# Reading a minibinder interface on L-2-amino-thiazoline-4-carboxylic acid hydrolase, edit by edit

The target is L-2-amino-thiazoline-4-carboxylic acid hydrolase from Eubacteriales, an enzyme that opens a small sulfur-containing ring. The sequence here may be one domain of it.

Target sequence: MKSAIKILDSKKEFREEIEKILEKKQCEELWHRAASRLNSYLERYKDLPEGVRSHTDEKIFPAAAMYLSAKEFMTDEQAYSVIENSSIKICNKIGPLKALMKIPFMPGLFIKMWDIVTKKSFGSACGFENRFYPKEKGAYRMDILECPYCRYFTELGCPELTKIFCENDERVYGDLPGIVFERKGTLGKGADRCDFYIRKT

The binder is an 85-residue minibinder.

Starting binder sequence: FFFAAIDEFLVVLLKLAIKELKKMIDEGDDVDEEILKIFREFQGIFKEFVENSDGDDEVVEELLKRMIDAFERIYKLFQKRKKKS

Structure prediction before any mutation:
């Protein structure tokens, strides 16, 4: 079981973003406050299933803890930007993926990867409610009707953060060679579902 | 939401890519020591990537770049040899 401070320390992008706004002493005060808040979330939700904790403990709770703590040191808009810009930096790390996707058999593998990962890590064992569709040649379709990101950000009082995580999908997948990524709605933007449809060109 | 498991996504995708490259090598008429050497390099870097997937961001990014470079080199060699046949 990882401690709150170890989890937070691994979020280097958060530290980089707050350092753009705050002096060093304030950054350390903010970091301590966020670690304390994260610890309280980990204790409050310690009995969640392991599949759900893979999303809450490493992704949802650290973002909520940092965001809500940062609002005590900066404007609401600045606190939101800490989370959003950190996410964008992480999205940029897979820039080399575009080169890989130019290889003709990679779009087919990408679709197969989506099938595998959504069922393993974004299914009911992980707190998601899905609609899976019959297999379609050269495409993958799946809806998310309920998800732990929407649920727990709302429960923690920061539902606006869900949109950041929804938008990252478009940043990464919306411009890959050989792939058409379609999603008309997202839970984070108020739709009744995230309706993923991904196909080879 | 899907992006939130980026390390798992990349591991699965790269495993599938290794499987496909192995299939091309096993079925190919024009496989040589250069292709085999680069394939072994790719596999070694992938193993290191998996072992360090939750490590330092700079290390992870460098390993990913090296794997993609090796992958592109193998694919270019297959294309070059295919044109000669």
């Amino acid at each position: 079981m990882k401690s709150a401070i170890k989890i937070l320390d691994s979020k280097k992008e958060f530290r980089e973003e707050i350092e753009k706004i705050l002096e060093k002493k304030q950054c350390e005060e903010l970091w301590h406050r966020a670690a304390s808040r994260l610890n309280s979330y980990l204790e409050r939700y310690k009995d969640l299933p392991e599949g759900v904790r893979s999303h809450t403990d490493e992704k949802i709770f650290p973002a909520a803890a940092m965001y809500l703590s940062a609002k005590e040191f900066m404007t609401d808009e600045q606190a939101y930007s800490v989370i959003e810009n950190s996410s964008i930096k992480i999205c940029n790390k897979i820039g080399p993926l575009k080169a890989l996707m130019k290889i003709p058999f990679m779009p087919g593998l990408f679709i197969k990867m989506w099938d595998i990962v959504t069922k393993k890590s974004f299914g009911s064992a992980c707190g998601f409610e899905n609609r899976f569709y019959p297999k379609e040649k050269g495409a993958y379709r799946m809806d998310i009707l309920e998800c732990p990101y929407c649920r727990y950000f709302t429960e923690l009082g920061c539902p606006e953060l869900t949109k950041i995580f929804c938008e990252n999908d478009e940043r990464v997948y919306g411009d890959l060679p050989g792939i058409v990524f379609e999603r008309k709605g997202t839970l984070g933007k108020g739709a009744d579902r995230c309706d993923f449809y991904i196909r080879k060109t | 939401f899907f992006f939130a498991a980026i390390d798992e996504f990349l591991v699965v995708l790269l495993k599938l890519a290794i499987k496909e490259l192995k299939k091309m090598i096993d079925e190919g008429d024009d496989v040589d020591e250069e292709i085999l050497k680069i394939f072994r390099e790719f596999q070694g870097i992938f193993k290191e990537f998996v072992e360090n997937s939750d490590g330092d961001d700079e290390v992870v990014e460098e390993l990913l770049k090296r794997m993609i470079d090796a992958f592109e080199r193998i694919y270019k060699l297959f294309q070059k040899r295919k044109k000669k046949s």

The site is mostly a greasy helical surface on the target: I94, L97, L100, F105, M106, L109, F110 and M113, edged by lysines K93, K112 and K120. Nearby sits a more mixed patch with Y149, F165 and D169. The binder lays its first helix along the greasy surface, with F9, L13 and L16 facing M113. Its third helix brings I68, F71 and Y75 to P96, I103 and F105, while its N-terminal loop reaches the mixed patch.

Every structure and every binding outcome below is computed; nobody has measured any of it in the lab. Each round is compared with the running best, which at first is the starting design.

## 1. Binder positions 16 and 20

Put simply, L to Y at position 16 with E to A at position 20 is predicted to make this binder stick to the target much less tightly. The running best stays put. Before the edits, L16 packs against target L109, K112 and M113, and E20 lies against F105. Afterwards the model settles on no clear placement, so there are no new contacts to read. A bulkier, more polar tyrosine may suit L16's greasy spot poorly, but the pair can't be separated here.

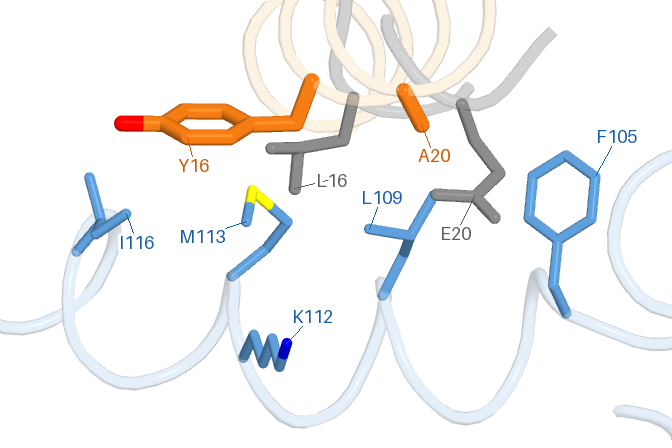
Binder edits L to Y at position 16 and E to A at position 20, old side chains gray and new ones orange, near target residues F105, L109, K112, M113 and I116 in blue. Throughout, dashed lines are the polar contacts of just the one model drawn; the description keeps to bonds found in a majority of the models.

## 2. Binder positions 10, 68 and 72

L to M at position 10, I to V at position 68 and E to R at position 72 are together predicted to be binding-neutral. The running best is unchanged. M10 gains contact with target L97, and V68 keeps P96 while adding A99 and L100. R72 hydrogen-bonds to the backbone of A99, but its positive charge also sits near K102. That repulsion may offset some of the gains.

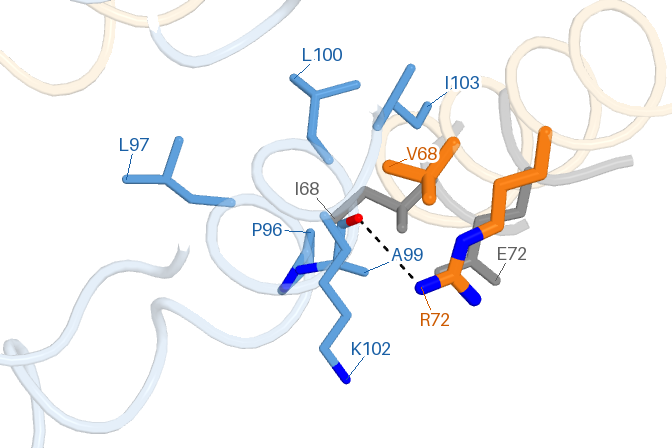
Binder edits I to V at position 68 and E to R at position 72, beside target residues P96, L97, A99, L100, K102 and I103.

## 3. Binder positions 17 and 71

I'd call A to L at position 17 with F to H at position 71 a clear loser for binding the target, by a large predicted margin. It isn't carried forward. In the running best, A17 fits against target M106, and F71 packs on L100, I103, F105 and M106. The edited version has no reliable placement. The larger leucine may crowd A17's spot, and histidine is more polar than phenylalanine; either could contribute.

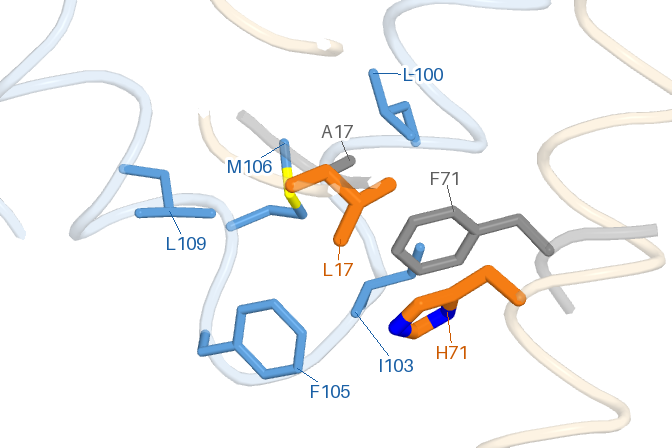
Binder edits F to H at position 71 and A to L at position 17, with target residues L100, I103, F105, M106 and L109.

## 4. Binder positions 16, 21 and 57

Once the variant with L to Y at position 16, L to V at position 21 and D to N at position 57 is adopted, the binder is predicted to bind the target far more loosely. The running best remains the starting design. Y16 keeps L109 but loses K112 and M113. V21 still only grazes F105. N57 gains a hydrogen bond to E13 but, being uncharged, gives up D57's salt bridge with K93. The losses at 16 and 57 may both matter.

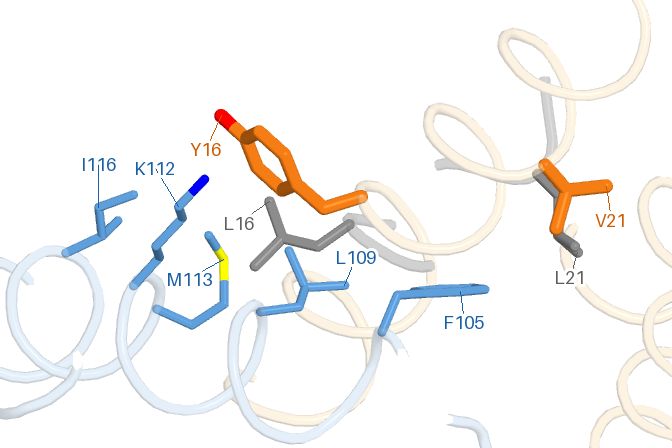
Binder edits L to Y at position 16 and L to V at position 21, near target residues F105, L109, K112, M113 and I116.

## 5. Binder positions 3, 20 and 71

With F to S at position 3, E to Q at position 20 and F to Q at position 71 in place, binding is predicted to stay level. The running best doesn't move. S3 trades target I90 for N168 and V172, plus a hydrogen bond from its backbone to D169. Q20 keeps F105, while Q71 retains only I103 of F71's four partners. New contacts in the loop may compensate for that thinner packing.

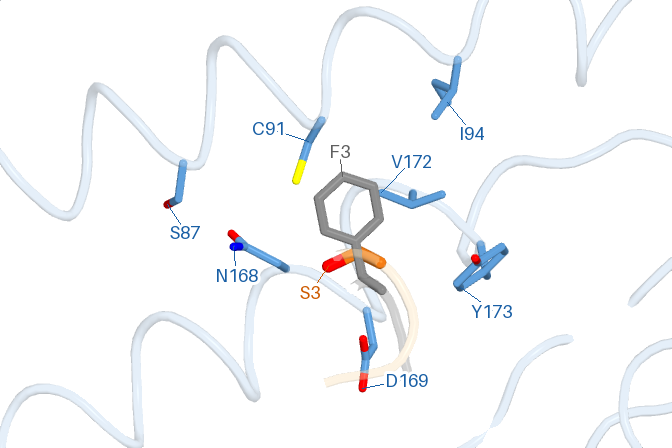
Binder edit F to S at position 3, with target residues S87, C91, I94, N168, D169, V172 and Y173.

## 6. Binder positions 56 and 65

Binding to the target under D to E at position 56 and K to G at position 65 is predicted to be preserved. The running best is kept as it was. E56 holds the same salt bridge to target K12, as its matching negative charge would suggest. G65 loses only a glancing touch on P96. The whole pose shifts, though, and I68 lets go of P96, so the level result isn't a clean test of either edit.

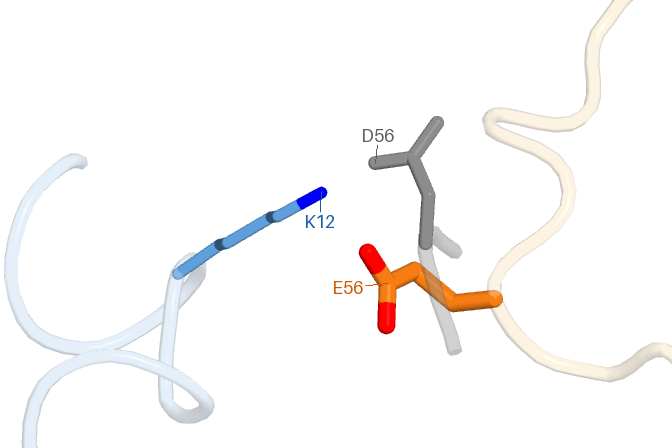
Binder edit D to E at position 56, beside target residue K12.

## 7. Binder positions 6 and 75

Put simply, I to M at position 6 with Y to R at position 75 is predicted to make this binder stick to the target less tightly. Neither edit is kept. M6 swaps target I94 for Y173. Y75 packs on I103, P104 and F105, but R75 has no steady contact at all. A charged arginine probably suits that greasy patch less well than an aromatic ring.

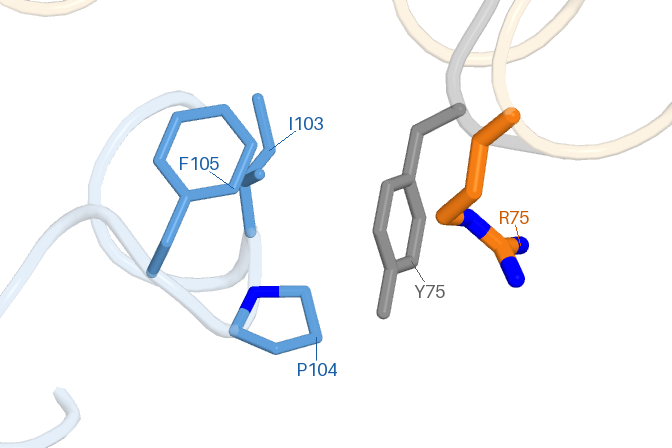
Binder edit Y to R at position 75, with target residues I103, P104 and F105.

## 8. Binder positions 10, 17 and 68

L to T at position 10, A to I at position 17 and I to G at position 68 are together predicted to be a large loss for binding. The running best stands. It has A17 against target M106 and I68 against P96; the edited binder has no dependable pose to compare. Added bulk at 17 and a missing side chain at 68 are both plausible culprits.

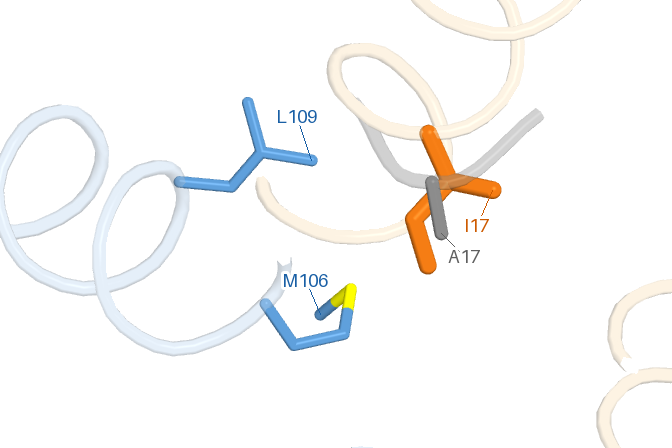
Binder edit A to I at position 17, near target residues M106 and L109.

## 9. Binder positions 1, 3 and 24

I'd call F to L at position 1, F to Y at position 3 and M to F at position 24 a predicted loser for binding the target. The running best is still the starting design. L1 picks up F122, F128, I144 and F196, with backbone hydrogen bonds to F165 and D169. Y3 also gains neighbors, and F24 keeps F105. On contacts alone this looks richer, so they don't explain the drop.

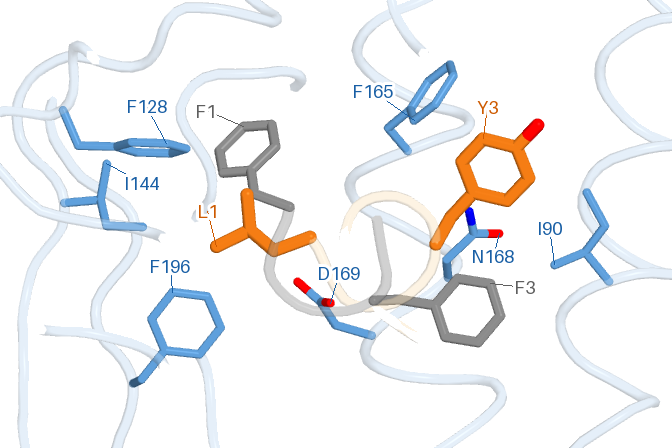
Binder edits F to L at position 1 and F to Y at position 3, among target residues I90, F128, I144, F165, N168, D169 and F196.

## 10. Binder positions 1, 13 and 72

Once the variant with F to Y at position 1, L to F at position 13 and E to G at position 72 is adopted, the binder is predicted to bind the target more loosely. It is set aside. Y1 reaches I144, C147, C166 and C194, and F13 keeps all of L13's partners while adding L97 and M101. G72 loses a faint touch on A99 and L100. Again, the contacts offer no clear reason.

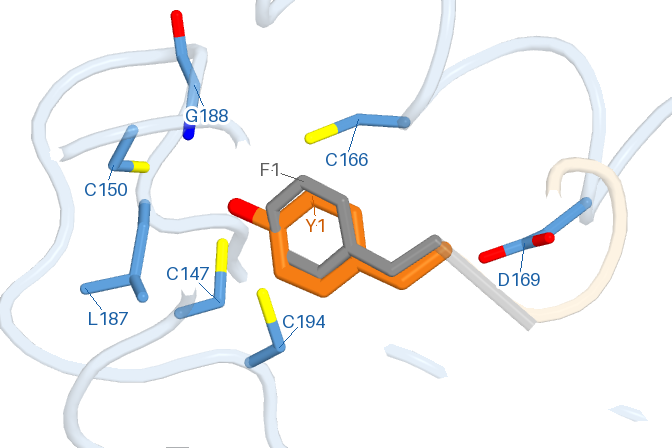
Binder edit F to Y at position 1, with target residues C147, C150, C166, D169, L187, G188 and C194.

## 11. Binder positions 2, 6 and 68

With F to L at position 2, I to Y at position 6 and I to V at position 68 in place, binding is predicted to rise. This variant becomes the running best. F2 only grazes target D169 and Y173, whereas L2 packs on W114, F122 and D169 and adds a backbone hydrogen bond to D169. Y6 keeps I94, and V68 keeps P96 while adding A99. Better burial of greasy L2 may help, though the three edits share the credit.

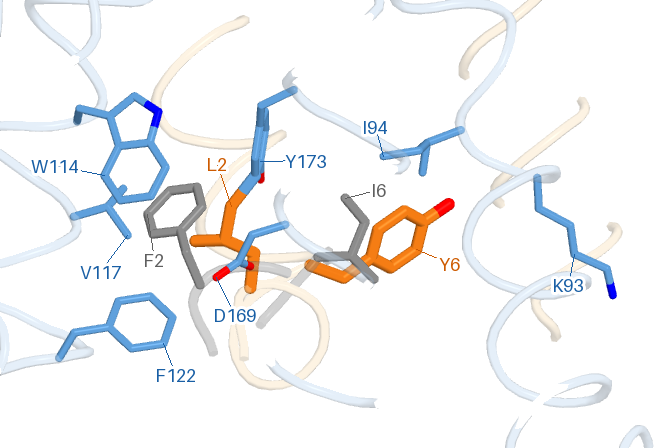
Binder edits F to L at position 2 and I to Y at position 6, near target residues K93, I94, W114, V117, F122, D169 and Y173.

## 12. Binder positions 1 and 8

Binding to the target under F to S at position 1 and E to V at position 8 is predicted to be improved. Both edits are carried forward. F1 had packed on several greasy residues, including F122 and I144; S1 gives most of that up, and its side chain hydrogen-bonds to D169 and to the backbone of F165. V8 loses E8's salt bridge with K120 but still packs on it. Serine's polarity may suit this mixed patch, but V8's share is unknown.

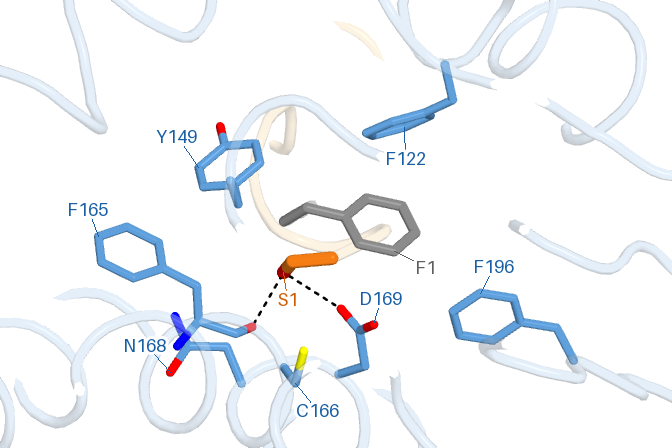
Binder edit F to S at position 1, with target residues F122, Y149, F165, C166, N168, D169 and F196.

## 13. Binder positions 13, 16 and 61

Put simply, L to M at position 13, L to W at position 16 and E to D at position 61 are predicted to make this binder stick to the target much less tightly. The running best holds. There, L13 packs on target M106, L109, F110 and M113, L16 on L109 and M113, and E61 on K93. The edited binder loses any trustworthy placement. Tryptophan's size may be too much at 16, but that isn't isolated.

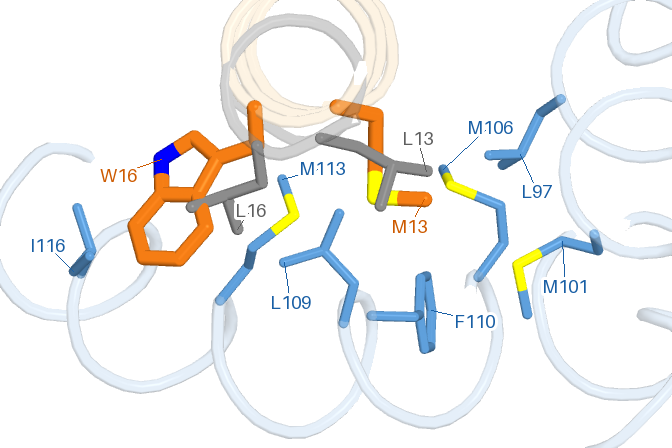
Binder edits L to M at position 13 and L to W at position 16, among target residues L97, M101, M106, L109, F110, M113 and I116.

## 14. Binder positions 10, 71 and 76

L to M at position 10, F to I at position 71 and K to E at position 76 are together predicted to be a gain for binding. This variant is the new running best. M10 packs on target L97, where L10 barely reached. I71 holds I103 and F105 but drops L100 and M106, and position 76 touches nothing steadily before or after. Isoleucine is still greasy, which may be enough at 71; the contacts don't settle which edit helps.

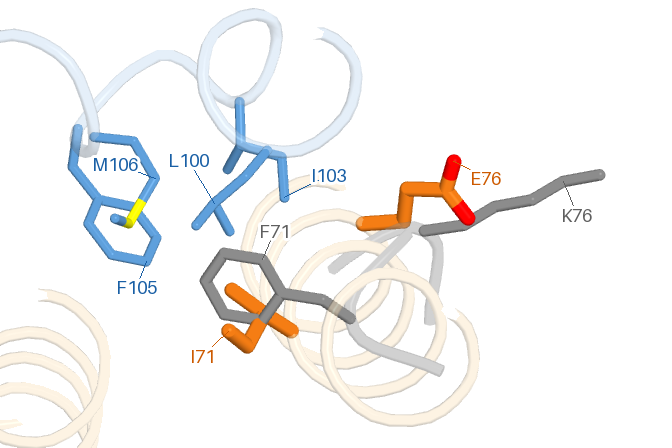
Binder edits F to I at position 71 and K to E at position 76, near target residues L100, I103, F105 and M106.

## 15. Binder positions 10 and 75

I'd call M to E at position 10 with Y to L at position 75 a predicted loser for binding the target. The running best is retained. E10 only brushes L97, and L75 keeps F105 while losing I103 and P104. A charged side chain facing greasy L97 is a likely handicap, and the smaller, non-aromatic L75 may add to it.

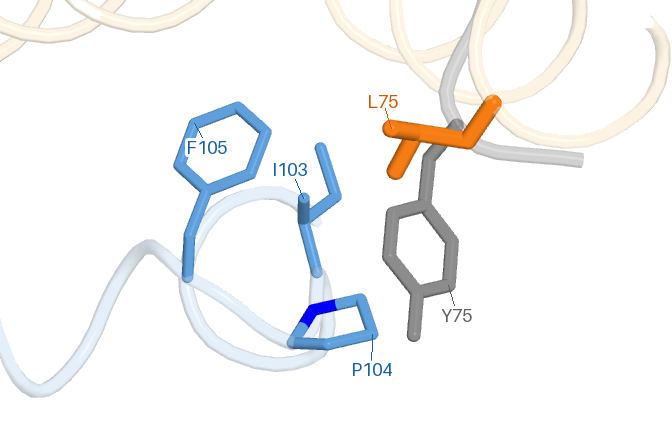
Binder edit Y to L at position 75, with target residues I103, P104 and F105.

## 16. Binder positions 1, 24 and 61

Once the variant with S to V at position 1, M to P at position 24 and E to D at position 61 is adopted, the binder is predicted to bind the target far more loosely. None of it is kept. V1 holds F165 and D169 through its backbone but lacks serine's side-chain hydrogen bonds. P24 loses F105, and D61 loses a light touch on P96. Proline disrupts helices, so position 24 is a natural suspect, though not a proven one.

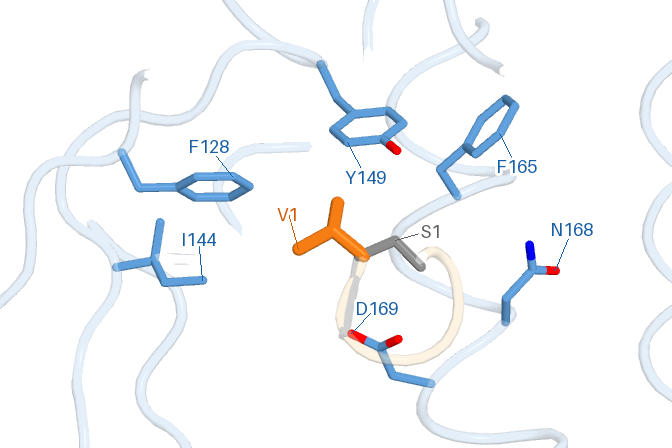
Binder edit S to V at position 1, near target residues F128, I144, Y149, F165, N168 and D169.

## 17. Binder positions 3, 20 and 72

With F to A at position 3, E to S at position 20 and E to R at position 72 in place, binding is predicted to stay level. The running best is unchanged. A3 gives up target I90, C91 and I94 but keeps V172 and the backbone hydrogen bond to D169. S20 still packs on F105 and L109, and R72 still packs on I103. That retained contact may be why so little changes.

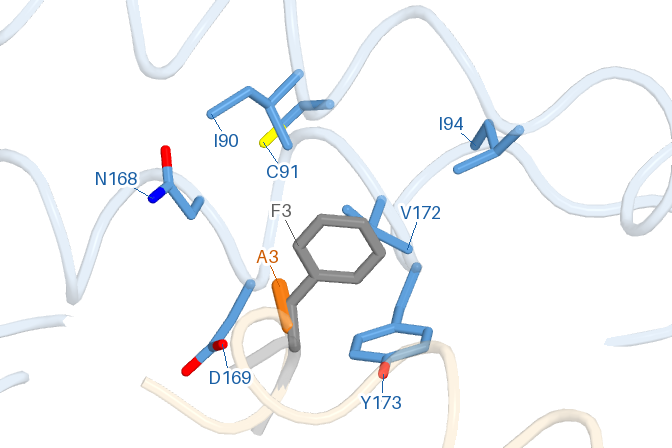
Binder edit F to A at position 3, with target residues I90, C91, I94, N168, D169, V172 and Y173.

## 18. Binder positions 1, 3 and 5

Binding to the target under S to G at position 1, F to Y at position 3 and A to V at position 5 is predicted to be preserved. The running best stays as it is. G1 has no side chain to hydrogen-bond with and only skims K59, Y149 and F165. Y3 merely touches I90, while V5 keeps F122. From those losses alone one would have expected a drop in predicted binding, so the contacts don't explain the level result.

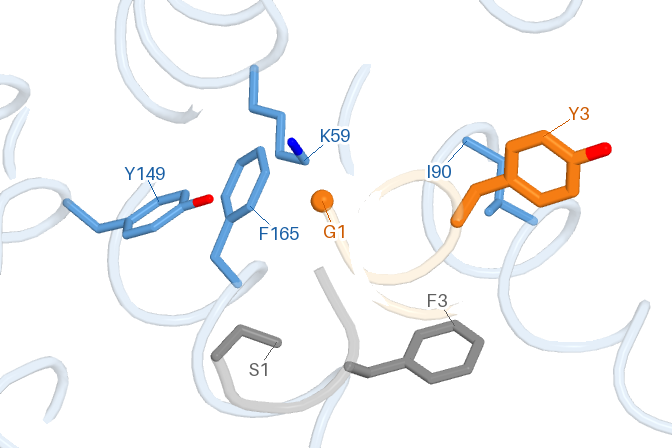
Binder edits F to Y at position 3 and S to G at position 1, with the old binder laid onto the new pose, near target residues K59, I90, Y149 and F165.

## The overall best

The best design is the one from round 14, with a large predicted gain in binding over the start. It carries S1, L2, Y6, V8, M10, V68, I71 and E76.

Final binder sequence: SLFAAYDVFMVVLLKLAIKELKKMIDEGDDVDEEILKIFREFQGIFKEFVENSDGDDEVVEELLKRMVDAIERIYELFQKRKKKS

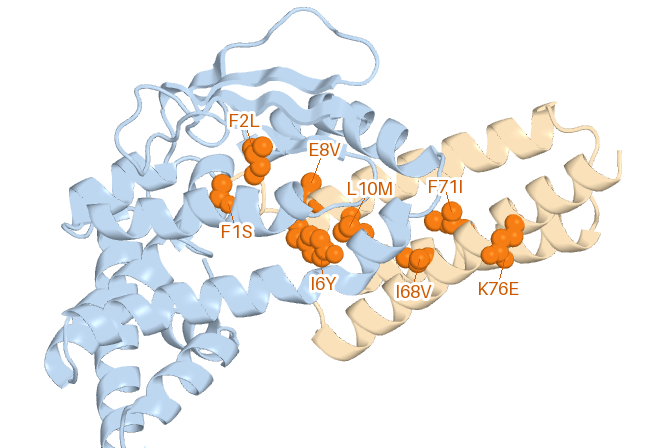
The whole final complex, with the target pale blue, the binder pale orange and the side chains that differ from the start shown as orange spheres.

## What this target wants from a binder

The predictions favor a greasy first helix. F9, V12, L13 and L16 cover the target's L109, F110 and M113 region, and L13 and L16 are best left as leucine: every replacement tried there comes with a predicted loss, though always alongside other edits. Keep A17 small, since both larger residues tried appear in variants predicted to lose badly. At position 10, methionine looks comfortable against L97, while threonine and glutamate turn up only in losing combinations. M24 is best kept too, and proline there is a particular risk.

On the third helix, the predictions favor Y75 against I103, P104 and F105, valine at 68 near A99 and L100, and isoleucine at 71. Position 71 is not strictly greasy, because glutamine is tolerated in one combination. D57 is worth keeping for its salt bridge with K93, though its removal is never tested alone.

In the N-terminal loop, serine at position 1 and leucine at position 2 belong to winning variants near D169 and F165. Glycine at position 1 also holds level in its combination, so serine's hydrogen bonds may not be essential. Positions 3 and 20 look forgiving: serine or alanine at 3, and glutamine or serine at 20, all appear in neutral variants. Above all, the predictions favor avoiding extra bulk at 16 and 17 and charge at 10 or 75, and an edit shouldn't be judged by its number of contacts alone.